Engineer: The target is a DUF4433 domain-containing protein from Gammaproteobacteria, with this sequence: MKFPTELSGRVWHTTNLERYAMIVADGVINANPDIPDNERWGTGLGEEHFPFVRSLGGVSVFDFRNFDVDVTDWGAFVPCRTDWQSAVWIEIDISVLGNSFISGQSIRELWHKMDSTRKFMTQIEGAVIGSIPTSAFKKILHYEQQSSSFNTLA

The starting minibinder is: SKSERIRQLIAKLASLLGEPIPDLAAMSDEELMAETRRLFAALDGAPPEKRAENERQLVEFLAEMREAMQ

In silico complex, binder last:
């Protein structure tokens, strides 16, 4: 499968439509959303099983600016998780996030420095520590699993 | 406000399902959240072609809501 050009070169948060509706209603992507652990990707029960970015208090973002497409396991989410009917891809304006944004490369370096065994998506998983307000959103895409197509929302 | 945006969302979801809109002003935040979850579950239960159309309309509605927050 070829990596979609629609997503290349930008930083994104991806979610399903129900969660996107709540993000819009909240005005923010919450670092600690009210979602049961068994419904979150890569999460076992309890804090000792948190994926790496969550363990830092961060919102997981996809950093597609500079990565080796042949090495990373992007297919679990791109263009849409297989268990989702559709995906929303929210481009994040990292220029307004300052030091709260940690690039995918920096996350990988940090993971190594901490000698972590927690799960993360190497090279492509960055973080925003804390919450991301909707004022930091740029391009928003909707991907429908059934039609295998992206539509621009904003 | 968040509560008003949730009320607008419930009204839109009920409309997509052809259900009557409840007395939203009388509902607590807990009731609003429970109704939202119920309505999303009902949307997931629709036939595939109806679900796709409902999603497209919901996506457009959410874009309008976000625009209004600017």
């Amino acid at each position: 499968m070829k990596f979609p050009t629609e997503l290349s070169g930008r930083v994104w948060h991806t979610t399903n439509l129900e969660r996107y509706a709540m993000i819009v209603a909240d005005g923010v992507i919450n670092a600690n959303p009210d979602i049961p652990d068994n419904e979150r990707w890569g999460t076992g029960l309890g804090e000792e099983h948190f994926p790496f970015v969550r363990s830092l208090g961060g919102v997981s973002v996809f950093d597609f600016r500079n990565f080796d497409v042949d090495v990373t396991d992007w297919g679990a989410f791109v263009p849409c998780r297989t268990d989702w009917q559709s995906a929303v891809w929210i481009e994040i304006d990292i220029s307004v996030l300052g030091n709260s944004f940690i690039s995918g490369q920096s996350i990988r370096e940090l993971w190594h420095k901490m000698d972590s065994t927690r799960k993360f998506m190497t090279q492509i998983e960055g973080a925003v520590i804390g919450s991301i307000p909707t004022s930091a959103f740029k391009k928003i895409l909707h991907y429908e699993q059934q039609s295998s197509s992206f539509n621009t929302l904003a | 406000s968040k509560s008003e945006r949730i009320r607008q969302l419930i009204a839109k979801l009920a409309s997509l399902l052809g259900e009557p809109i409840p007395d939203l002003a009388a509902m607590s935040d807990e009731e609003l959240m429970a109704e939202t979850r119920r309505l999303f579950a009902a949307l997931d239960g629709a036939p595939p072609e109806k679900r796709a159309e409902n999603e497209r309309q919901l996506v457009e509605f959410l874009a309008e809501m976000r625009e209004a927050m600017q």

Analyst: All structures and outcomes here are computed predictions, with no binding measurements behind them.

Engineer: What happens with F40I, in the binder's second helix?

Analyst: It is computed to be strongly unfavorable. Binder Phe40 lies against target Glu18 and Ala21, whereas isoleucine touches Glu18 and Met22 and leaves Ala21. The effects spread: binder Thr36 meets target Met22, binder Arg37 forms a salt bridge with target Asp34, binder Asp44 comes close to the like charge of target Glu18, and binder Arg51 loses its hydrogen bond and packing with target Gln85. The shorter, branched side chain may let the helix settle differently, at a cost the new contacts don't repay.

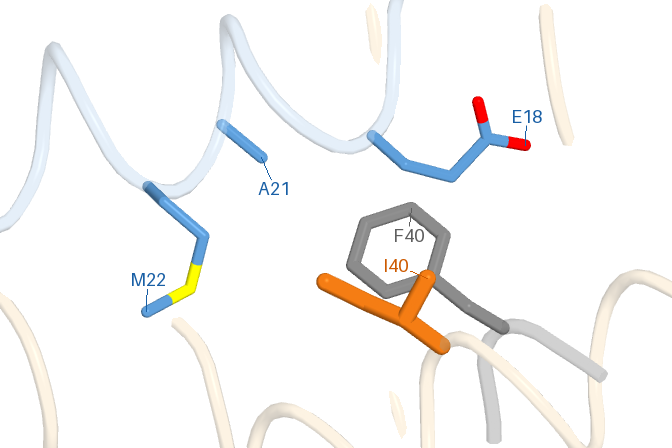
F40I is shown with the old side chain in gray, the new one in orange, and target Glu18, Ala21 and Met22 in blue. In every panel, a dashed line is a polar contact in that particular model; a bond that most other predictions lack is treated as absent in the text.

Engineer: And K2I, in the first helix?

Analyst: That edit is computed to be unfavorable by a wide margin. Binder Lys2 rests against target Asp26 and forms a salt bridge with it. Isoleucine still touches the aspartate but offers its charge only hydrocarbon, which probably explains the loss. A new hydrogen bond from binder Arg66 to the backbone of target Thr134 does not rescue the design.

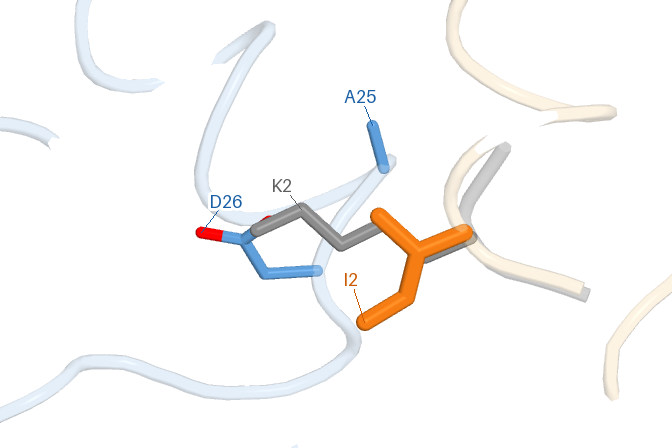
K2I is shown beside target Ala25 and Asp26.

Engineer: How does L58N fare, in the third helix?

Analyst: It is computed to be highly unfavorable. Binder Leu58 makes a hydrophobic contact with target Leu17, and with asparagine there the binder can no longer be placed reliably. A plausible reason is that the polar amide would have to shed water to face a side chain that cannot hydrogen-bond to it.

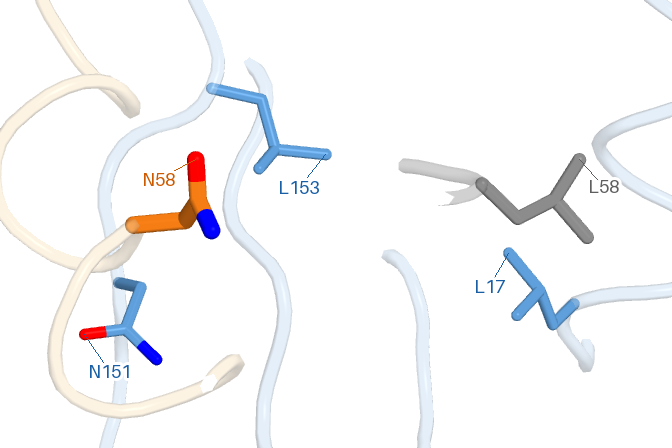
L58N is overlaid on the earlier design's pose, with target Leu17, Asn151 and Leu153.

Engineer: Back at binder position 40, what does F40M do?

Analyst: The computed effect is large and unfavorable. Methionine keeps the contact with target Glu18 but, like isoleucine, loses Ala21. A long, flexible hydrophobic chain apparently cannot stand in for the flat ring.

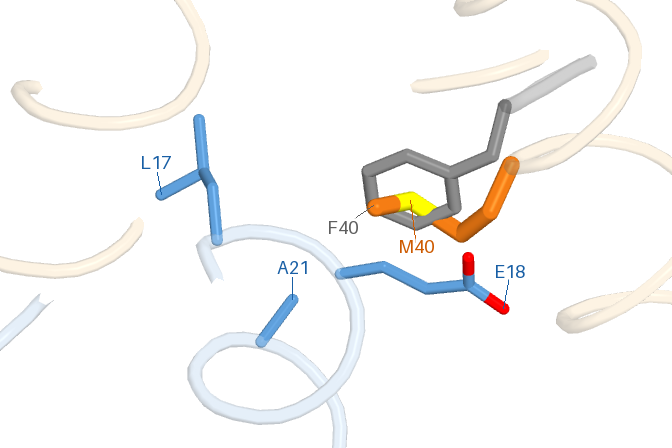
F40M appears with target Leu17, Glu18 and Ala21.

Engineer: What about L62W, in the third helix?

Analyst: This step is computed to be strongly unfavorable. Binder Leu62 nestles among Tyr20, Ala21 and Val24 on a target helix. With tryptophan, the prediction gives no trustworthy arrangement of the complex. The likely reading is that the double ring is too bulky for a space that leucine already fills.

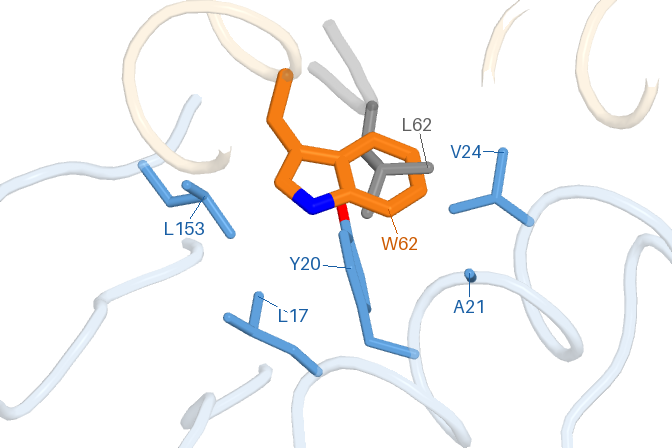
L62W is shown among target Leu17, Tyr20, Ala21, Val24 and Leu153.

Engineer: And L9Q, in the first helix?

Analyst: It is computed to be very unfavorable. Binder Leu9 covers target Ala21, and the glutamine variant has no dependable placement. Alanine's methyl group gives an amide nothing to bond with, so this position seems to need a nonpolar side chain.

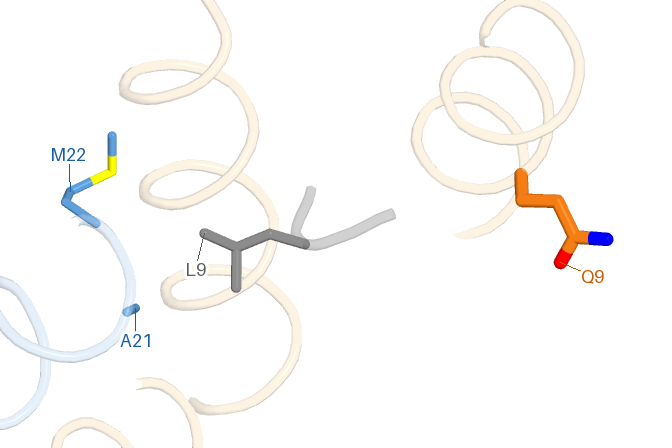
L9Q is overlaid on the earlier design's pose, beside target Ala21 and Met22.

Engineer: What comes of F40V?

Analyst: Valine is computed to be strongly unfavorable. It touches target Glu18 without the contact that binder Phe40 makes with target Ala21, presumably because it cannot cover the same surface as the ring.

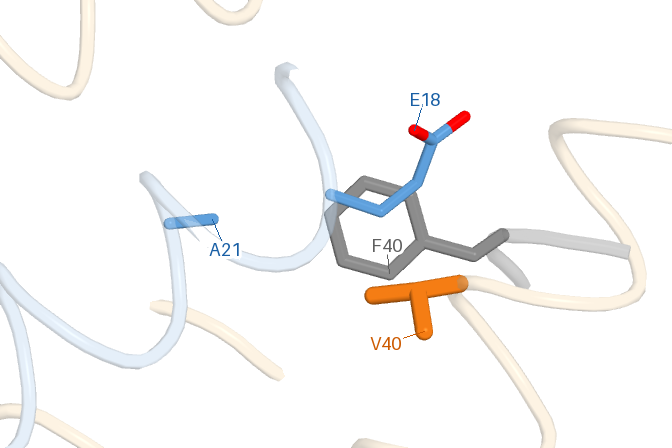
F40V appears next to target Glu18 and Ala21.

Engineer: How about R56Y, in the third helix?

Analyst: That is computed to be unfavorable, though less severely than the edits so far. Binder Arg56 only grazes target Glu144, and tyrosine finds no consistent partner. So faint a contact explains little, although the arginine's charge may attract the glutamate from a distance.

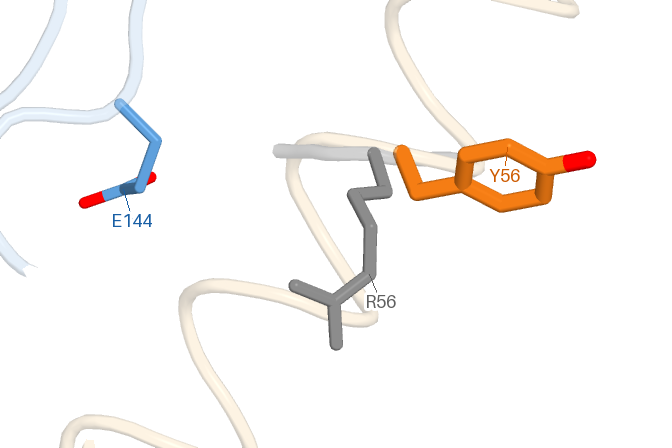
R56Y is shown with target Glu144.

Engineer: What does F40Y give?

Analyst: It is computed to be unfavorable, and heavily so. Tyrosine keeps an aromatic ring against target Glu18, yet the Ala21 contact goes, as does the packing of binder Arg51 against target Gln85. The added hydroxyl may push the ring out of position. Isoleucine, methionine, valine and tyrosine all lose target Ala21, which suggests that phenylalanine's exact fit over that small residue is what counts.

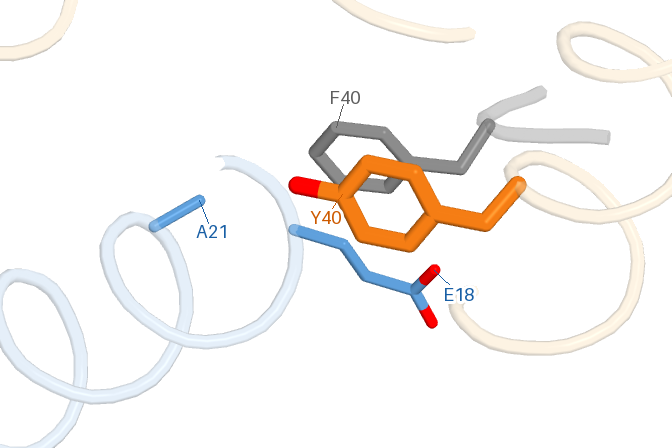
F40Y is drawn with target Glu18 and Ala21.

Engineer: And R66N, toward the end of the third helix?

Analyst: The edit is computed to be unfavorable. Binder Arg66 lies against target Ile140, while asparagine merely brushes Val24, Thr134 and Ile140. Arginine's long chain can serve as a packing surface, and asparagine is probably too short to do the same.

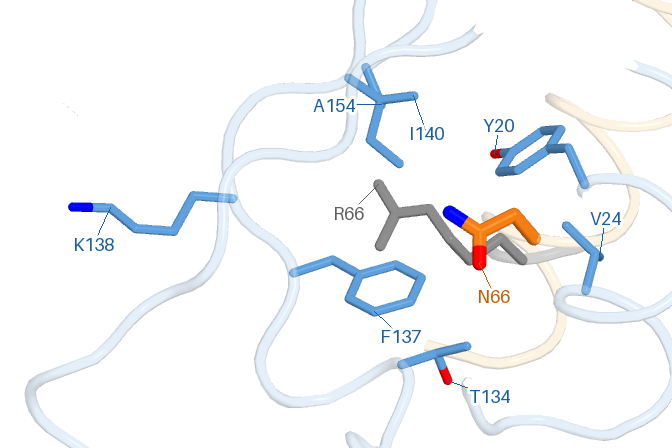
R66N is shown with nearby target residues, including Val24, Thr134, Phe137 and Ile140.

Engineer: What happens with K2N?

Analyst: It is computed to be unfavorable. The salt bridge from binder Lys2 to target Asp26 disappears, and asparagine makes only glancing contact with target Ala25 and Asp26. The penalty is smaller than for isoleucine, perhaps because a polar group is an easier neighbor for a carboxylate.

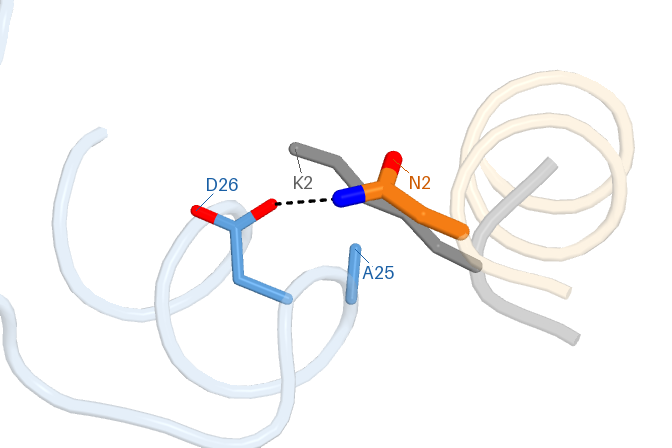
K2N appears beside target Ala25 and Asp26.

Engineer: And R5E, about a turn along the same helix?

Analyst: This charge reversal is computed to be highly unfavorable. Binder Arg5 sits against target Ala25 and donates a hydrogen bond to its backbone. Glutamate keeps the packing but cannot donate that bond. It also brings negative charge into the neighborhood of target Asp26, which may add to the cost.

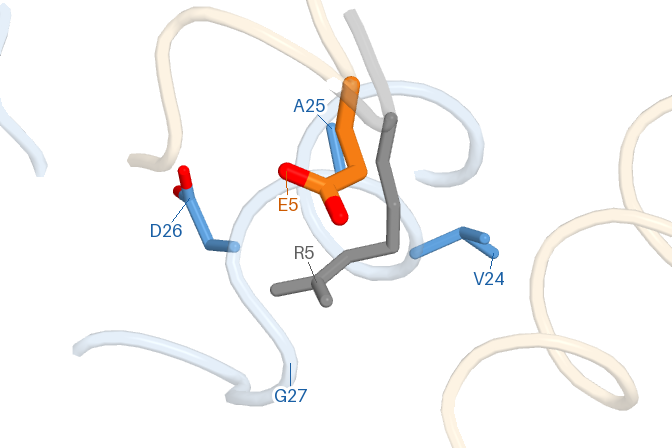
R5E is shown with target Val24, Ala25, Asp26 and Gly27.

Engineer: How does K2R compare?

Analyst: It is computed to be about neutral. Arginine keeps the salt bridge with target Asp26, though not lysine's packing against it. Taken with the isoleucine and asparagine results, this points to positive charge as the important property at binder position 2. Lys2 stays, and the working design is still the starting sequence.

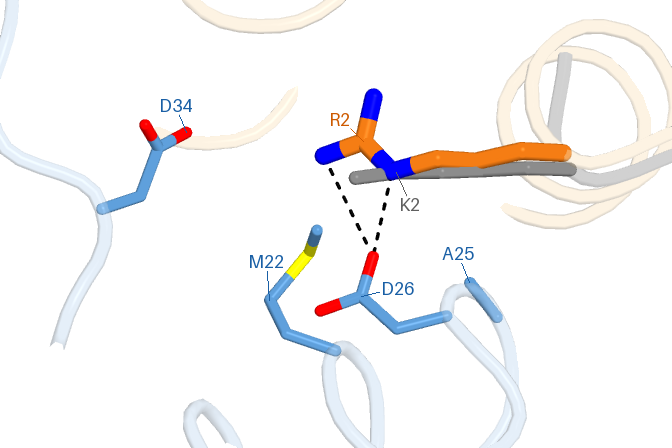
K2R is drawn with target Met22, Ala25, Asp26 and Asp34.

Engineer: What about V59F, in the third helix?

Analyst: It is computed to be favorable. Binder Val59 touches target Leu17, His142 and Leu153. Phenylalanine keeps His142 and Leu153 and extends to Tyr20 on the target's helix and to Val88, Ile140 and Leu141 on its strands. The ring appears to fill a largely hydrophobic hollow between helix and strands that valine only partly occupies. V59F joins the working design.

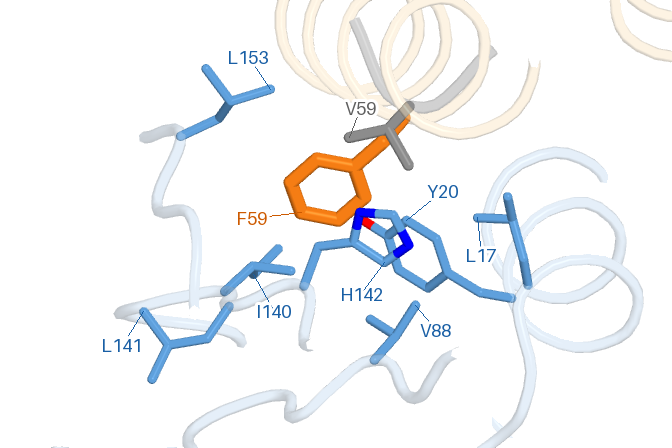
V59F is shown among target Leu17, Tyr20, Val88, Ile140, Leu141, His142 and Leu153.

Engineer: What does R56Y do now that binder Phe59 is in place?

Analyst: Here it is computed to be strongly unfavorable. In the working design, binder Arg56 now presses against target Glu144 and forms a salt bridge with it, and with tyrosine the binder's position becomes uncertain. The edit costs more than it did before, probably because it removes a well-formed charge pair where there was only a faint contact. A residue's value can change when a neighbor changes.

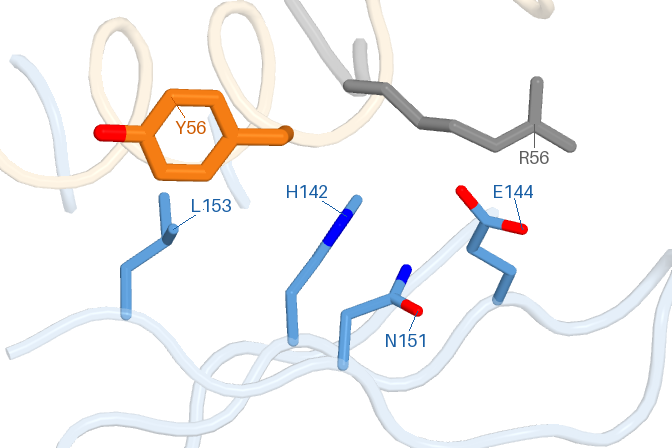
R56Y is overlaid on the earlier design's pose, with target His142, Glu144, Asn151 and Leu153.

Engineer: And A63E, also in the third helix?

Analyst: That step is computed to be favorable. Binder Ala63 hardly reaches target Leu153, whereas glutamate hydrogen-bonds to target Tyr20 and lies against both Tyr20 and Ile140. It seems to suit the spot because its carboxylate can accept a bond from the tyrosine hydroxyl while its methylene groups supply packing. The gain comes even though binder Phe59 loses contact with target Leu141, and binder Arg66 with target Phe137. The working design now carries V59F+A63E.

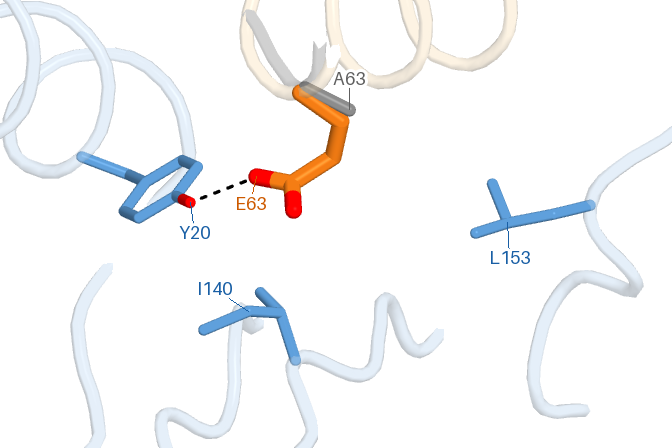
A63E appears with target Tyr20, Ile140 and Leu153.

Engineer: What is the effect of M65T, farther along that helix?

Analyst: It is computed to make little difference. Binder Met65 touches target Val24, and so does threonine, so a smaller side chain seems enough for this contact. With no clear gain, the working design keeps methionine.

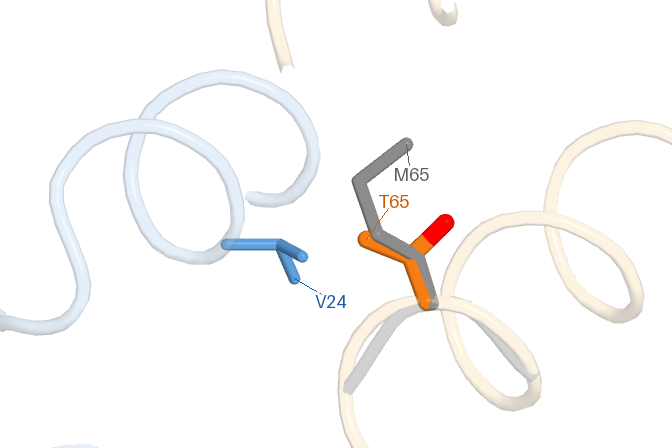
M65T is shown next to target Val24.

Engineer: Which design is best overall?

Analyst: The one with V59F+A63E, which is computed to be far more favorable than the start and has a confidently predicted interface. Its sequence is: SKSERIRQLIAKLASLLGEPIPDLAAMSDEELMAETRRLFAALDGAPPEKRAENERQLFEFLEEMREAMQ

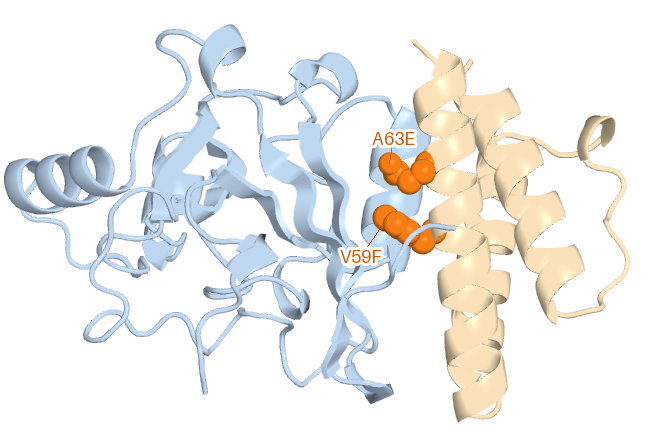
The whole final complex is shown with the target in pale blue, the binder in pale orange, and the side chains changed by V59F+A63E as orange spheres.

Engineer: So what does this target want from a binder?

Analyst: The predictions favor a closely fitted nonpolar surface over the target helix that carries Leu17, Tyr20, Ala21 and Val24. Binder Leu9, Phe40, Leu58 and Leu62 supply it, and a large ring at binder position 59 extends it toward target Val88, Ile140 and His142. Around that core, they favor matched polar partners on the binder: lysine or arginine at position 2 for target Asp26, Arg5 for the backbone of target Ala25, Arg56 for target Glu144, and Glu63 for target Tyr20. Binder position 66 does better with long arginine against target Ile140 than with short asparagine, while position 65 accepts methionine or threonine.

On the binder, the predictions argue against polar amides at positions 9 and 58, tryptophan's bulk at 62, and giving up the positive side chains at 2, 5 and 56. They also favor leaving Phe40 alone, since even tyrosine, its closest relative, is computed to be a poor substitute.